# Covering a helix and loop on a MerR-family regulator with a nanobody

The surface in this story is a patch on a bacterial MerR family transcriptional regulator, where the end of one helix runs into a short loop and a second helix lies alongside. MerR proteins are best known as DNA-binding switches for bacterial genes. The binder is a nanobody, a single antibody domain that reaches its target mainly through three loops, CDR1, CDR2 and CDR3. The structures here are computer models, and every effect on binding comes from a calculated interface score, not from an experiment. Residues are numbered sequentially along each chain shown, not by an antibody numbering scheme.

Target sequence: MKPLSTIIPDCVVWTTNDALANAMNISLTQLRRDAAVLKALGLIRQLQLEETQQRYKGFDRRDSEIMWLFRQLVRERGRTQAINSIHQTIEEFYHRERDRQESSRAS

Starting nanobody: QVQLVESGGGLVQAGGSLRLSCAASGFTIRRYSAAWYRQAPGKEREWVAAIDDDGSVIKYADSVKGRFTISRDNAKNTVYLQMNSLKPEDTAVYYCYVGRYRRYWGQGTQVTVSA

Predicted structure:
């Protein structure tokens, strides 16, 4: 699995649908399809911009990372297996992140 | 502590119906997405249905569309799976999933559909 930084610079904290679809080299239709199932599973939030462009949807850095992990799984194993595997992939990612944070606090 | 308990499984004749329940304790499900997965003997666990925290996004696996309905009742802190027109291939252990930041799984409930 390649990190999100391979397609989006680390300083980018928000992406539009168009920007993320282009970075992942997929259509907007594929992006929206991926986002819908991931949102239903509670894995992304897909927050809207609240200012003058309220109808724009987009992804914060964490949601963009989950979208990128999922797209890589789709490319590697197909959509059905990606949906079955994405929970374990993210659960391992969060477990590793939590263990690292708890070890830092405990020391 | 946080716990998810599935119930409502059992033996049912093909064409019949069952309603699975997933009762949460130790937290309020209102802000969490919920899903059902199932695993048949000798097969990998597969996703069945999902519903986000406010119910605005509901998705189903193709194999269950039109037969199964996921729902939630925040007052009872419970997620449901209404299963209609059951087929022998629906035989599996059904697992409740509830998640957002933290992710929780139930112990599973057996559903057996006889011909």
């Amino acid at each position: 699995m390649k990190p999100l930084s391979t397609i989006i610079p680390d300083c980018v904290v928000w992406t539009t649908n168009d920007a993320l679809a282009n970075a992942m080299n997929i259509s907007l239709t594929q992006l929206r399809r991926d986002a819908a199932v991931l949102k239903a599973l509670g894995l992304i939030r897909q927050l809207q911009l609240e200012e003058t462009q309220q109808r724009y949807k987009g992804f914060d850095r964490r949601d963009s990372e989950i979208m990128w992990l999922f797209r890589q799984l789709v490319r590697e194993r197909g959509r059905t297996q990606a949906i079955n595997s994405i929970h374990q992939t993210i659960e391992e990612f969060y477990h590793r992140e939590r263990d690292r944070q708890e070890s830092s606090r405990a020391s | 502590q946080v716990q998810l308990v599935e119930s409502g499984g059992g033996l049912v004749q093909a064409g019949g119906s069952l309603r699975l329940s997933c009762a949460a304790s130790g937290f309020t499900i209102r802000r969490y997405s919920a899903a059902w997965y199932r695993q048949a003997p000798g097969k990998e666990r597969e996703w069945v249905a999902a519903i986000d925290d406010d119910g605005s996004v509901i998705k189903y696996a193709d194999s269950v569309k039109g037969r199964f309905t996921i729902s939630r009742d925040n007052a009872k802190n419970t997620v449901y799976l209404q299963m209609n027109s059951l087929k022998p291939e629906d035989t599996a252990v059904y697992y409740c999933y509830v998640g957002r930041y933290r992710r929780y799984w139930g112990q599973g409930t057996q559903v057996t559909v006889s011909a």

On the target, the first helix contributes Ala36, Val37, Lys39, Ala40 and Leu41, and the loop after it runs through Gly42, Leu43, Ile44 and Arg45. The neighboring helix offers Ile83, Asn84, His87, Ile90 and Glu91, with Arg62 and Asp63 close by. The patch is therefore mostly greasy, with charged residues scattered through it. In the starting model, the binder's framework residue Trp47 packed against target Val37 and Ile83, and its CDR2 residue Asp52 formed a salt bridge with target Lys39. Each trial below changed the best design so far.

Trial 1. The substitution was serine 33 to histidine, in CDR1. Ser33 packed on the target's Leu41, and its side chain hydrogen-bonded to the backbone of Gly42. With histidine 33, the binder was predicted to hold the target much less firmly, so the starting design stayed in place. The model gave no trustworthy placement for the variant, which leaves its new contacts unknown. One plausible reason is size: histidine is much bulkier than serine, at a spot where the original side chain sat close to the target.

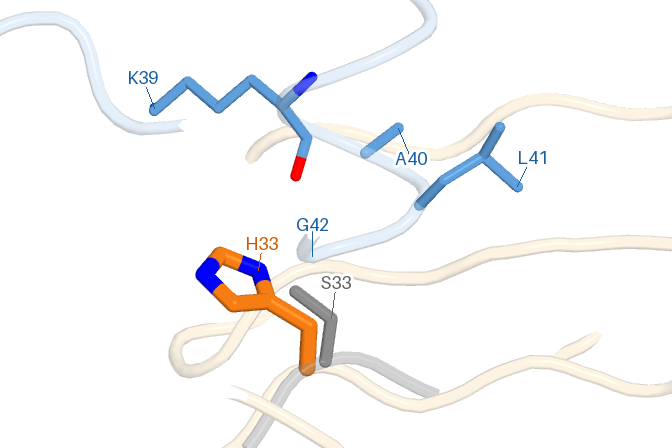
Close-up of serine 33 to histidine near target residues Lys39, Ala40, Leu41 and Gly42, with the old side chain in gray, the new one in orange and the target's residues in blue. Only one of the repeated predictions is pictured each time, with dashes for its possible hydrogen bonds; the description keeps to bonds found in a majority of the models.

Trial 2. Next came arginine 103 to tryptophan, in CDR3. Arg103 sat close to the target's Arg62, placing two positive charges near each other. The variant was predicted to be strongly affinity-enhancing, and it became the best design so far. In the model, Trp103 packed on target Leu43, His87, Ile90 and Glu91 and hydrogen-bonded to Glu91. The binder's Tyr37 and Tyr97 both gained packing on Leu41, while Tyr37 lost its hydrogen bond to His87. The likely gain is twofold: an unfavorable charge pairing disappeared, and a large aromatic side chain covered a partly greasy surface.

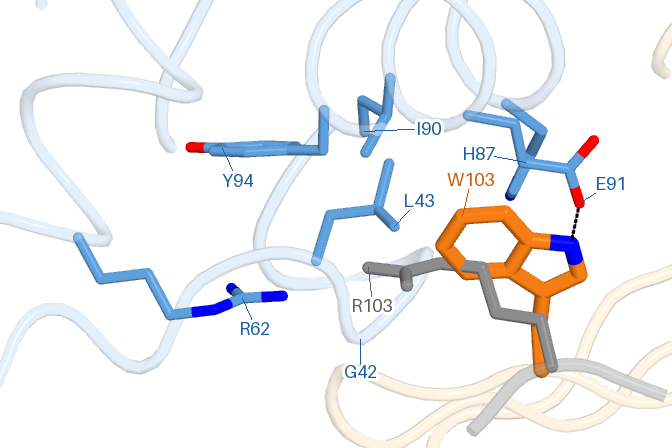
Close-up of arginine 103 to tryptophan with target residues Gly42, Leu43, Arg62, His87, Ile90, Glu91 and Tyr94.

Trial 3. Two substitutions were made together: serine 33 to threonine in CDR1 and glycine 99 to asparagine in CDR3. In the new best design, Ser33 hydrogen-bonded through its side chain to the backbone of target Lys39, Ala40 and Gly42, and it packed on Leu41. Gly99 made only marginal contact with Leu41 and Gly42. The pair was predicted to weaken binding to the target severely, and it was not kept. No reliable pose emerged, so the loss cannot be traced to particular contacts. Both new side chains are larger than the ones they replaced, which may have crowded the interface, but the trial cannot say which one mattered.

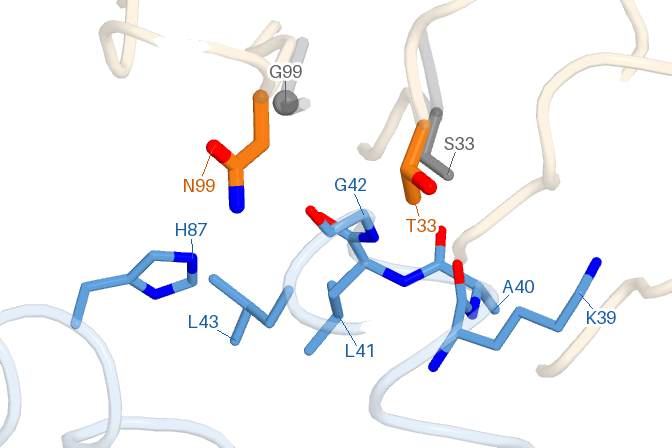
Close-up of serine 33 to threonine and glycine 99 to asparagine, laid onto the earlier design's pose, with target residues Lys39, Ala40, Leu41, Gly42, Leu43 and His87.

Trial 4. Position 33 was changed again, this time from serine to glycine and with nothing else altered. The starting point was the same serine, with its hydrogen bonds to the backbone of Lys39, Ala40 and Gly42 and its packing on Leu41. The substitution appeared, in the prediction, to impair binding to the target badly, and serine was retained. Again the model could not place the binder with confidence. Glycine has no side chain with which to make those hydrogen bonds, and their loss is a reasonable, though unproven, explanation.

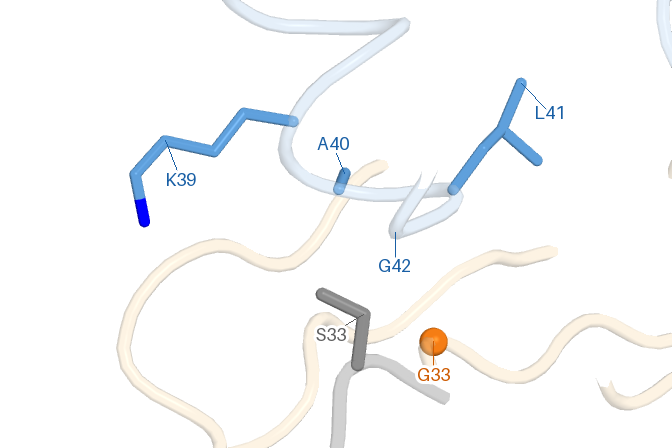
Close-up of serine 33 to glycine with target residues Lys39, Ala40, Leu41 and Gly42.

Trial 5. Tyrosine 97 to leucine tested a central CDR3 residue. Tyr97 packed on target Leu41 and His87, and its side chain hydrogen-bonded both to His87 and to the backbone of Leu41. With leucine 97, the binder was predicted to hold the target less firmly, a plain loss rather than a drastic one, and tyrosine stayed. Leu97 still packed on His87 but made none of the other contacts. Trp103 lost its packing on Ile90 and Glu91. Tyr37 traded its packing on Leu41 for packing on Asn84 and hydrogen bonds to His87 and the backbone of Ile83. Leucine is greasy but cannot hydrogen-bond through its side chain, which probably explains part of the decline.

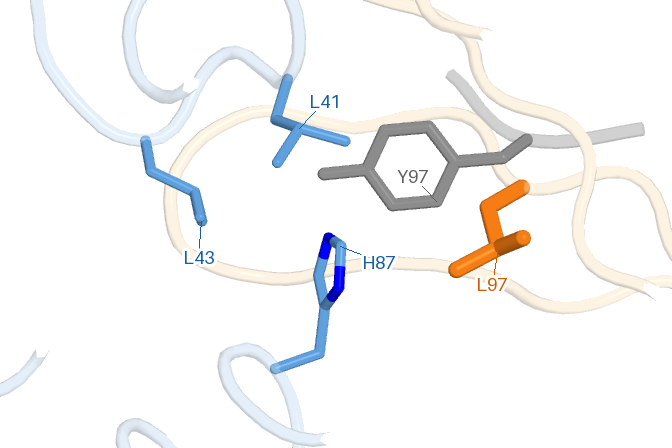
Close-up of tyrosine 97 to leucine with target residues Leu41, Leu43 and His87.

Trial 6. Tryptophan 103 to phenylalanine swapped one aromatic side chain for another. Trp103 packed on target Leu43, His87, Ile90 and Glu91, with a hydrogen bond to Glu91. The variant was predicted to be strongly affinity-lowering, and tryptophan was kept. Phe103 still packed on the same four residues but lost the hydrogen bond, while the binder's Tyr37 and Trp105 picked up contacts with His87. Phenylalanine is smaller and has no hydrogen-bonding group in its side chain. Either difference may have contributed, yet the modest change in contacts does not fully account for so large a drop.

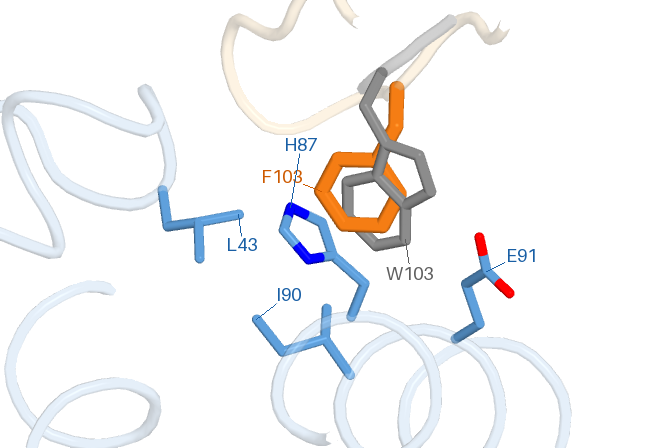
Close-up of tryptophan 103 to phenylalanine with target residues Leu43, His87, Ile90 and Glu91.

Trial 7. Serine 56 to asparagine altered the edge of CDR2, where Ser56 only grazed the target's Lys39. The substitution was predicted to leave binding to the target about as it was, so it was not carried forward. Asn56 made no lasting contact with the target. Exchanging one small, uncharged polar side chain for another probably matters little where there is so little contact to lose.

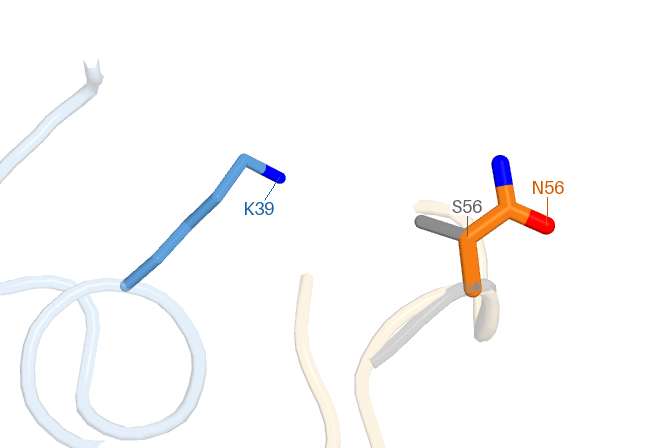
Close-up of serine 56 to asparagine with target residue Lys39.

Trial 8. Isoleucine 51 to threonine and aspartate 52 to arginine were made together in CDR2. Ile51 had only slight contact with target Ala40, whereas Asp52 formed a salt bridge with Lys39. The double change appeared, by prediction, to impair binding to the target severely, and it was dropped. There was no dependable pose to inspect. Arginine would set a positive charge where a negative one had paired with lysine, so repulsion is a likely contributor, although the threonine was never tested separately.

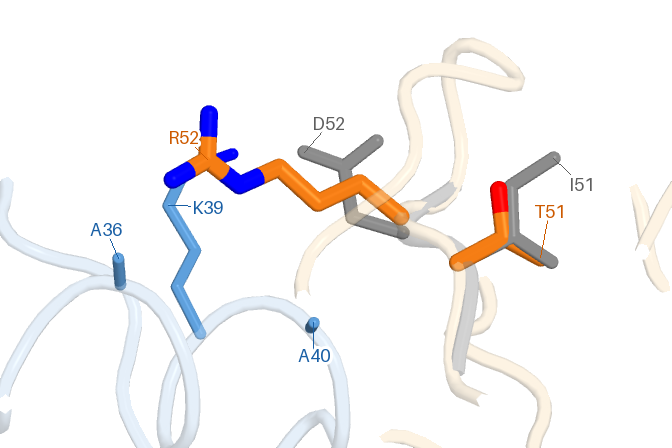
Close-up of isoleucine 51 to threonine and aspartate 52 to arginine, laid onto the earlier design's pose, with target residues Ala36, Lys39 and Ala40.

Trial 9. Alanine 35 to methionine enlarged a small CDR1 residue that lightly touched the target's Leu41. With methionine 35, the binder was predicted to hold the target far less firmly, and alanine remained. The model offered no reliable arrangement of the two proteins. Methionine is greasy, so polarity is an unlikely culprit. Its extra length may simply not have fitted.

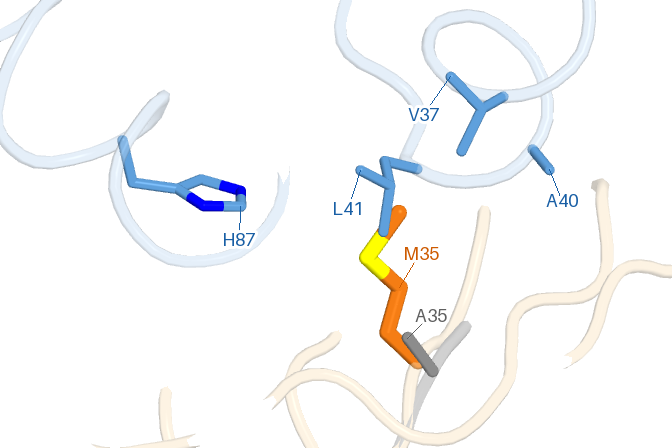
Close-up of alanine 35 to methionine, laid onto the earlier design's pose, with target residues Val37, Ala40, Leu41 and His87.

Trial 10. Valine 57 to isoleucine made a small extension to a CDR2 side chain that packed on target Ala36 and Ala40. The variant was predicted to be affinity-enhancing, by a clear but not dramatic margin, and it became the best design so far, now carrying Trp103 and Ile57. Ile57 kept both alanine contacts and added packing on Lys39. The slightly larger greasy side chain probably covered a little more of the helix.

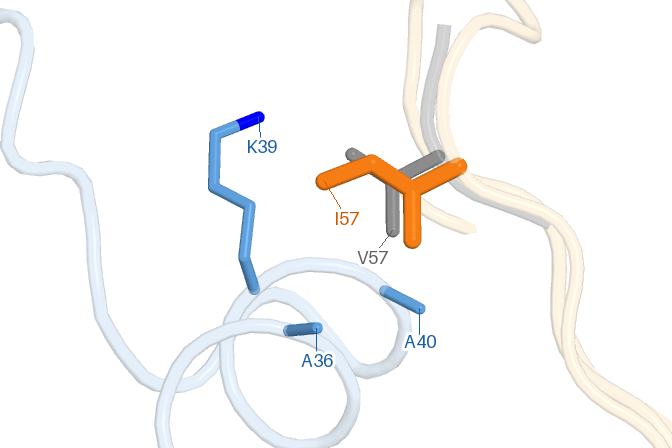
Close-up of valine 57 to isoleucine with target residues Ala36, Lys39 and Ala40.

Trial 11. Arginine 31 to aspartate reversed a charge in CDR1. Arg31 had no lasting contact with the target. The substitution was predicted to leave binding to the target nearly as it was, and arginine was kept. Asp31 made no steady contact either. The simplest inference is that this side chain sits too far from the target for its charge to matter much.

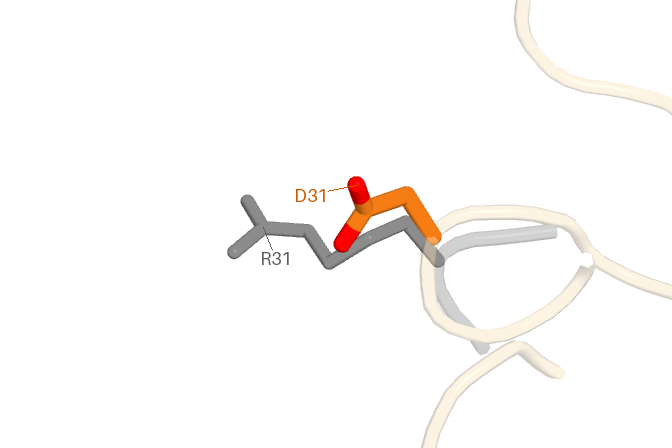
Close-up of arginine 31 to aspartate, with no target residue close enough to be drawn.

Trial 12. Tyrosine 97 to asparagine was combined with arginine 100 to leucine, both in CDR3. Tyr97 still packed on target Leu41 and His87 and hydrogen-bonded to His87 and the backbone of Leu41, while Arg100 had only a glancing contact with Gly42. Together the changes appeared, in the prediction, to impair binding to the target severely, and neither was adopted. The pose was too uncertain to read. Asparagine lacks tyrosine's aromatic ring, and losing that broad surface may have hurt, but the leucine's share is unknown.

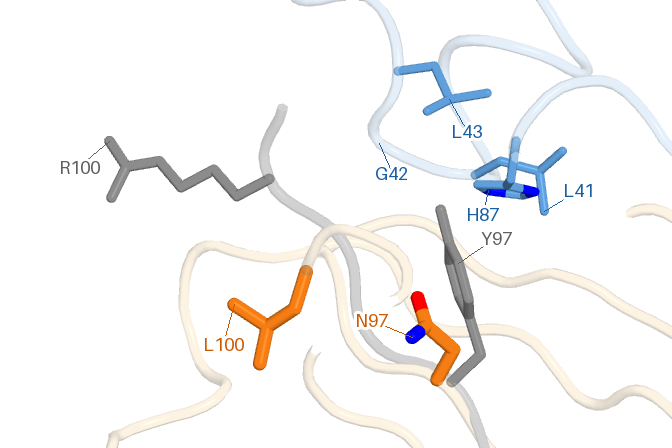
Close-up of tyrosine 97 to asparagine and arginine 100 to leucine, laid onto the earlier design's pose, with target residues Leu41, Gly42, Leu43 and His87.

Trial 13. Isoleucine 51 to tyrosine and isoleucine 57 to tyrosine placed two aromatic rings in CDR2. Ile51 was only marginally in contact with target Ala40, and Ile57 packed on Ala36, Lys39 and Ala40. With both tyrosines, the binder was predicted to hold the target much less firmly, so both isoleucines stayed. No trustworthy contacts could be assigned. Two bulky rings may have been too much for this closely packed region, though the trial does not separate them.

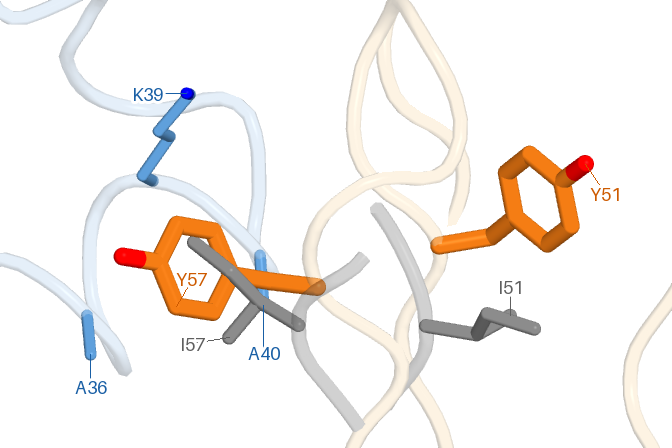
Close-up of isoleucine 51 to tyrosine and isoleucine 57 to tyrosine with target residues Ala36, Lys39 and Ala40.

Trial 14. Tryptophan 103 to glutamine returned to the CDR3 anchor. In this design, Trp103 packed on target Leu43, His87, Ile90 and Glu91, without the earlier hydrogen bond to Glu91. The variant was predicted to be strongly affinity-lowering, and tryptophan was kept. Gln103 packed only on His87. Tyr97 lost its hydrogen bond to His87, although Tyr37 gained one along with packing there, and Lys59 gained packing on Val37. Glutamine is smaller, polar and not aromatic, so it probably covers this greasy area poorly.

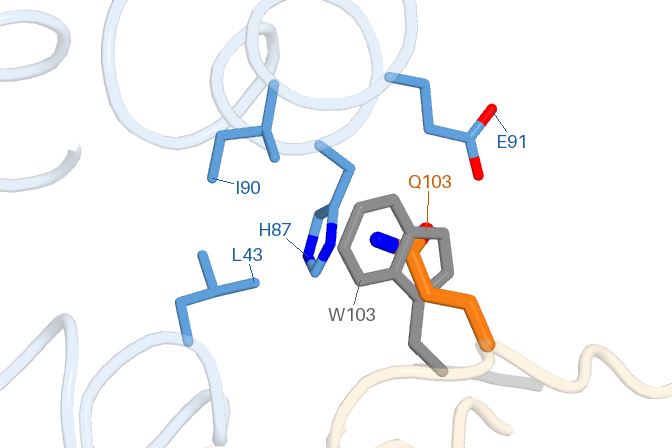
Close-up of tryptophan 103 to glutamine with target residues Leu43, His87, Ile90 and Glu91.

Trial 15. Alanine 50 to leucine and isoleucine 51 to tryptophan both added bulk to CDR2. Ala50 packed on target Ala40 and Leu41, and Ile51 lay at the margin of Ala40. The pair was predicted to weaken binding to the target severely, and it was discarded. The model settled on no clear pose. Crowding is the likeliest reading, with no way to divide the blame between the two.

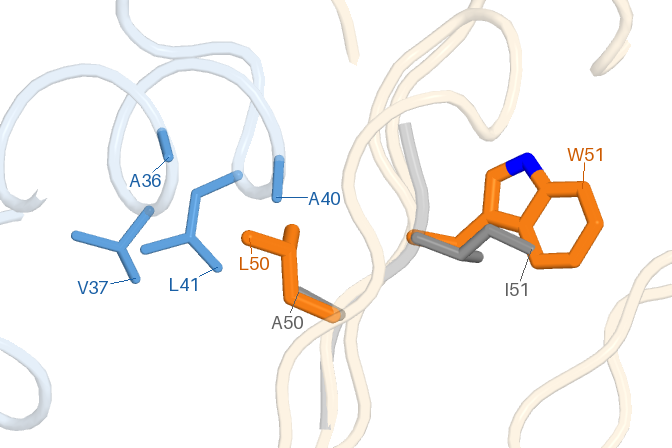
Close-up of alanine 50 to leucine and isoleucine 51 to tryptophan, laid onto the earlier design's pose, with target residues Ala36, Val37, Ala40 and Leu41.

Trial 16. Alanine 50 to proline changed the same CDR2 position on its own, starting from the same packing on target Ala40 and Leu41. The substitution appeared, by prediction, to have almost no effect on binding to the target, and alanine stayed. Pro50 packed on the same two residues, while Tyr37 gained a side-chain hydrogen bond to the backbone of Ile83. Proline is compact and greasy, which may be why the local packing survived.

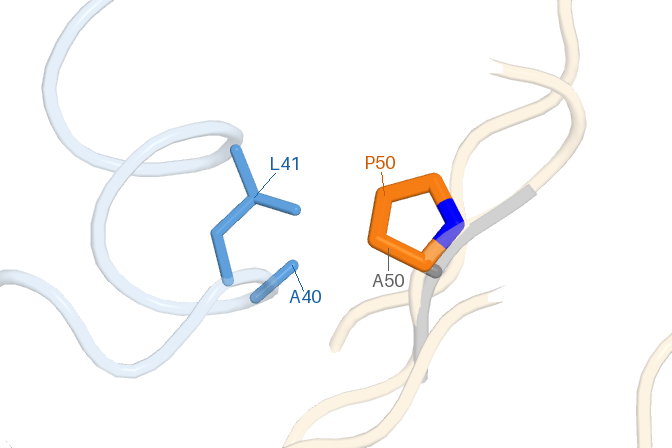
Close-up of alanine 50 to proline with target residues Ala40 and Leu41.

Trial 17. Glycine 99 to glutamate put a charged side chain into CDR3 where Gly99 had brushed against target Leu41 and Gly42. With glutamate 99, the binder was predicted to hold the target far less firmly, and glycine remained. No confident contacts were available. Glutamate is both larger and charged, so crowding or the cost of burying a charge beside a greasy residue could explain the loss.

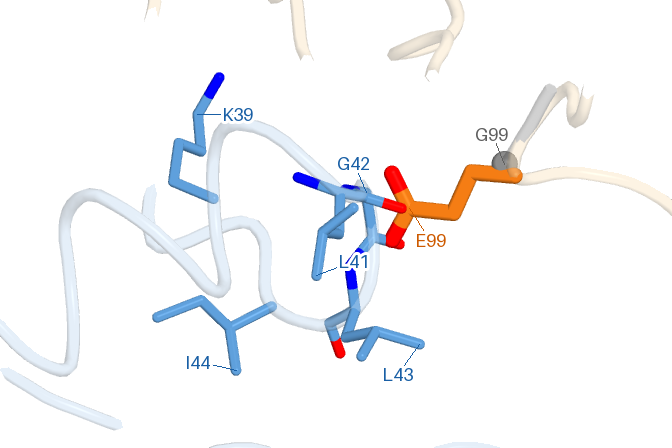
Close-up of glycine 99 to glutamate, laid onto the earlier design's pose, with target residues Lys39, Leu41, Gly42, Leu43 and Ile44.

Trial 18. Serine 33 to glycine was paired with lysine 59 to valine, in CDR1 and CDR2. Ser33 hydrogen-bonded to the backbone of target Lys39, Ala40 and Gly42 and packed on Leu41, while Lys59 had only slight contact with Ala36 and Ala40. The double variant was predicted to be affinity-enhancing, a clear gain, and both changes were carried forward. Val59 packed on Val37, and Gly33 kept only light contact with Ala40, Leu41 and Gly42. The backbone of Ala34 now hydrogen-bonded to that of Ala40, and Asp52 packed on Lys39 and Ala40, though Ile57 lost its packing on Ala40. Valine's greasy match to Val37 may have helped, but because lysine 59 to valine was not tried alone, the gain belongs to the pair.

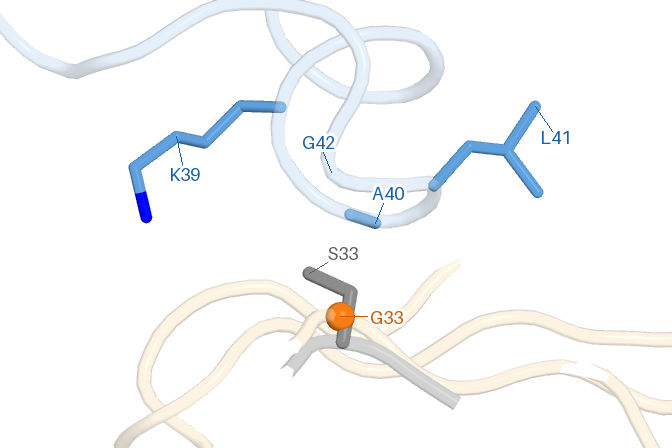
Close-up of serine 33 to glycine with target residues Lys39, Ala40, Leu41 and Gly42.

The variant from trial 18 was the overall best, and its predicted binding was far better than that of the starting design. It carries four changes: serine 33 to glycine, valine 57 to isoleucine, lysine 59 to valine and arginine 103 to tryptophan.

Final nanobody: QVQLVESGGGLVQAGGSLRLSCAASGFTIRRYGAAWYRQAPGKEREWVAAIDDDGSIIVYADSVKGRFTISRDNAKNTVYLQMNSLKPEDTAVYYCYVGRYRWYWGQGTQVTVSA

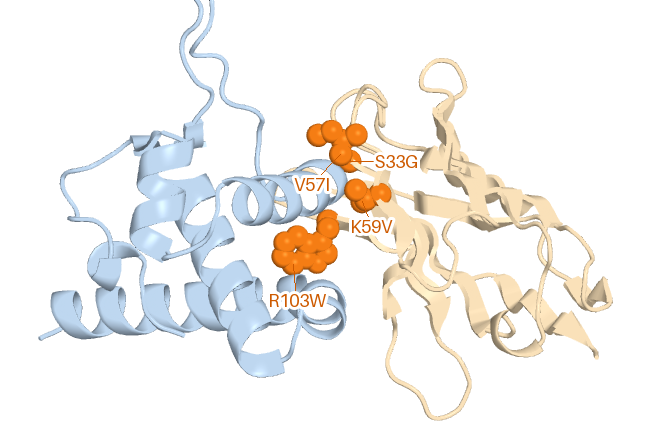
The whole final complex, with the target in pale blue, the binder in pale orange and the side chains that differ from the start shown as orange spheres.

What does this target want from a binder? The predictions favor a large aromatic residue at position 103, specifically tryptophan, over Leu43, His87, Ile90 and Glu91. Arginine, phenylalanine and glutamine all fared much worse there. They also favor tyrosine at 97, which combines packing on Leu41 and His87 with hydrogen bonds. Leucine was a poorer substitute, and asparagine failed alongside a second change.

Along the first helix, CDR2 does best in these models with compact greasy side chains. Isoleucine at 57 improved on valine, and valine at 59 belonged to a successful pair. Position 50 accepted alanine or proline, while leucine failed there only in combination with a change at 51. Aspartate at 52 suits Lys39, and placing arginine there looks unwise, although that too was tested only in a pair. Trp47 and Tyr101 also make extensive contacts in the final model, but neither was varied.

The predictions advise against methionine at 35 and glutamate at 99, where small residues sit close to the target. Position 33 calls for more caution: glycine fared badly alone but well with valine 59 in a later design, so its value seems to depend on its surroundings. Positions 31 and 56 tolerated the changes tried, and so offer little leverage for stronger predicted binding.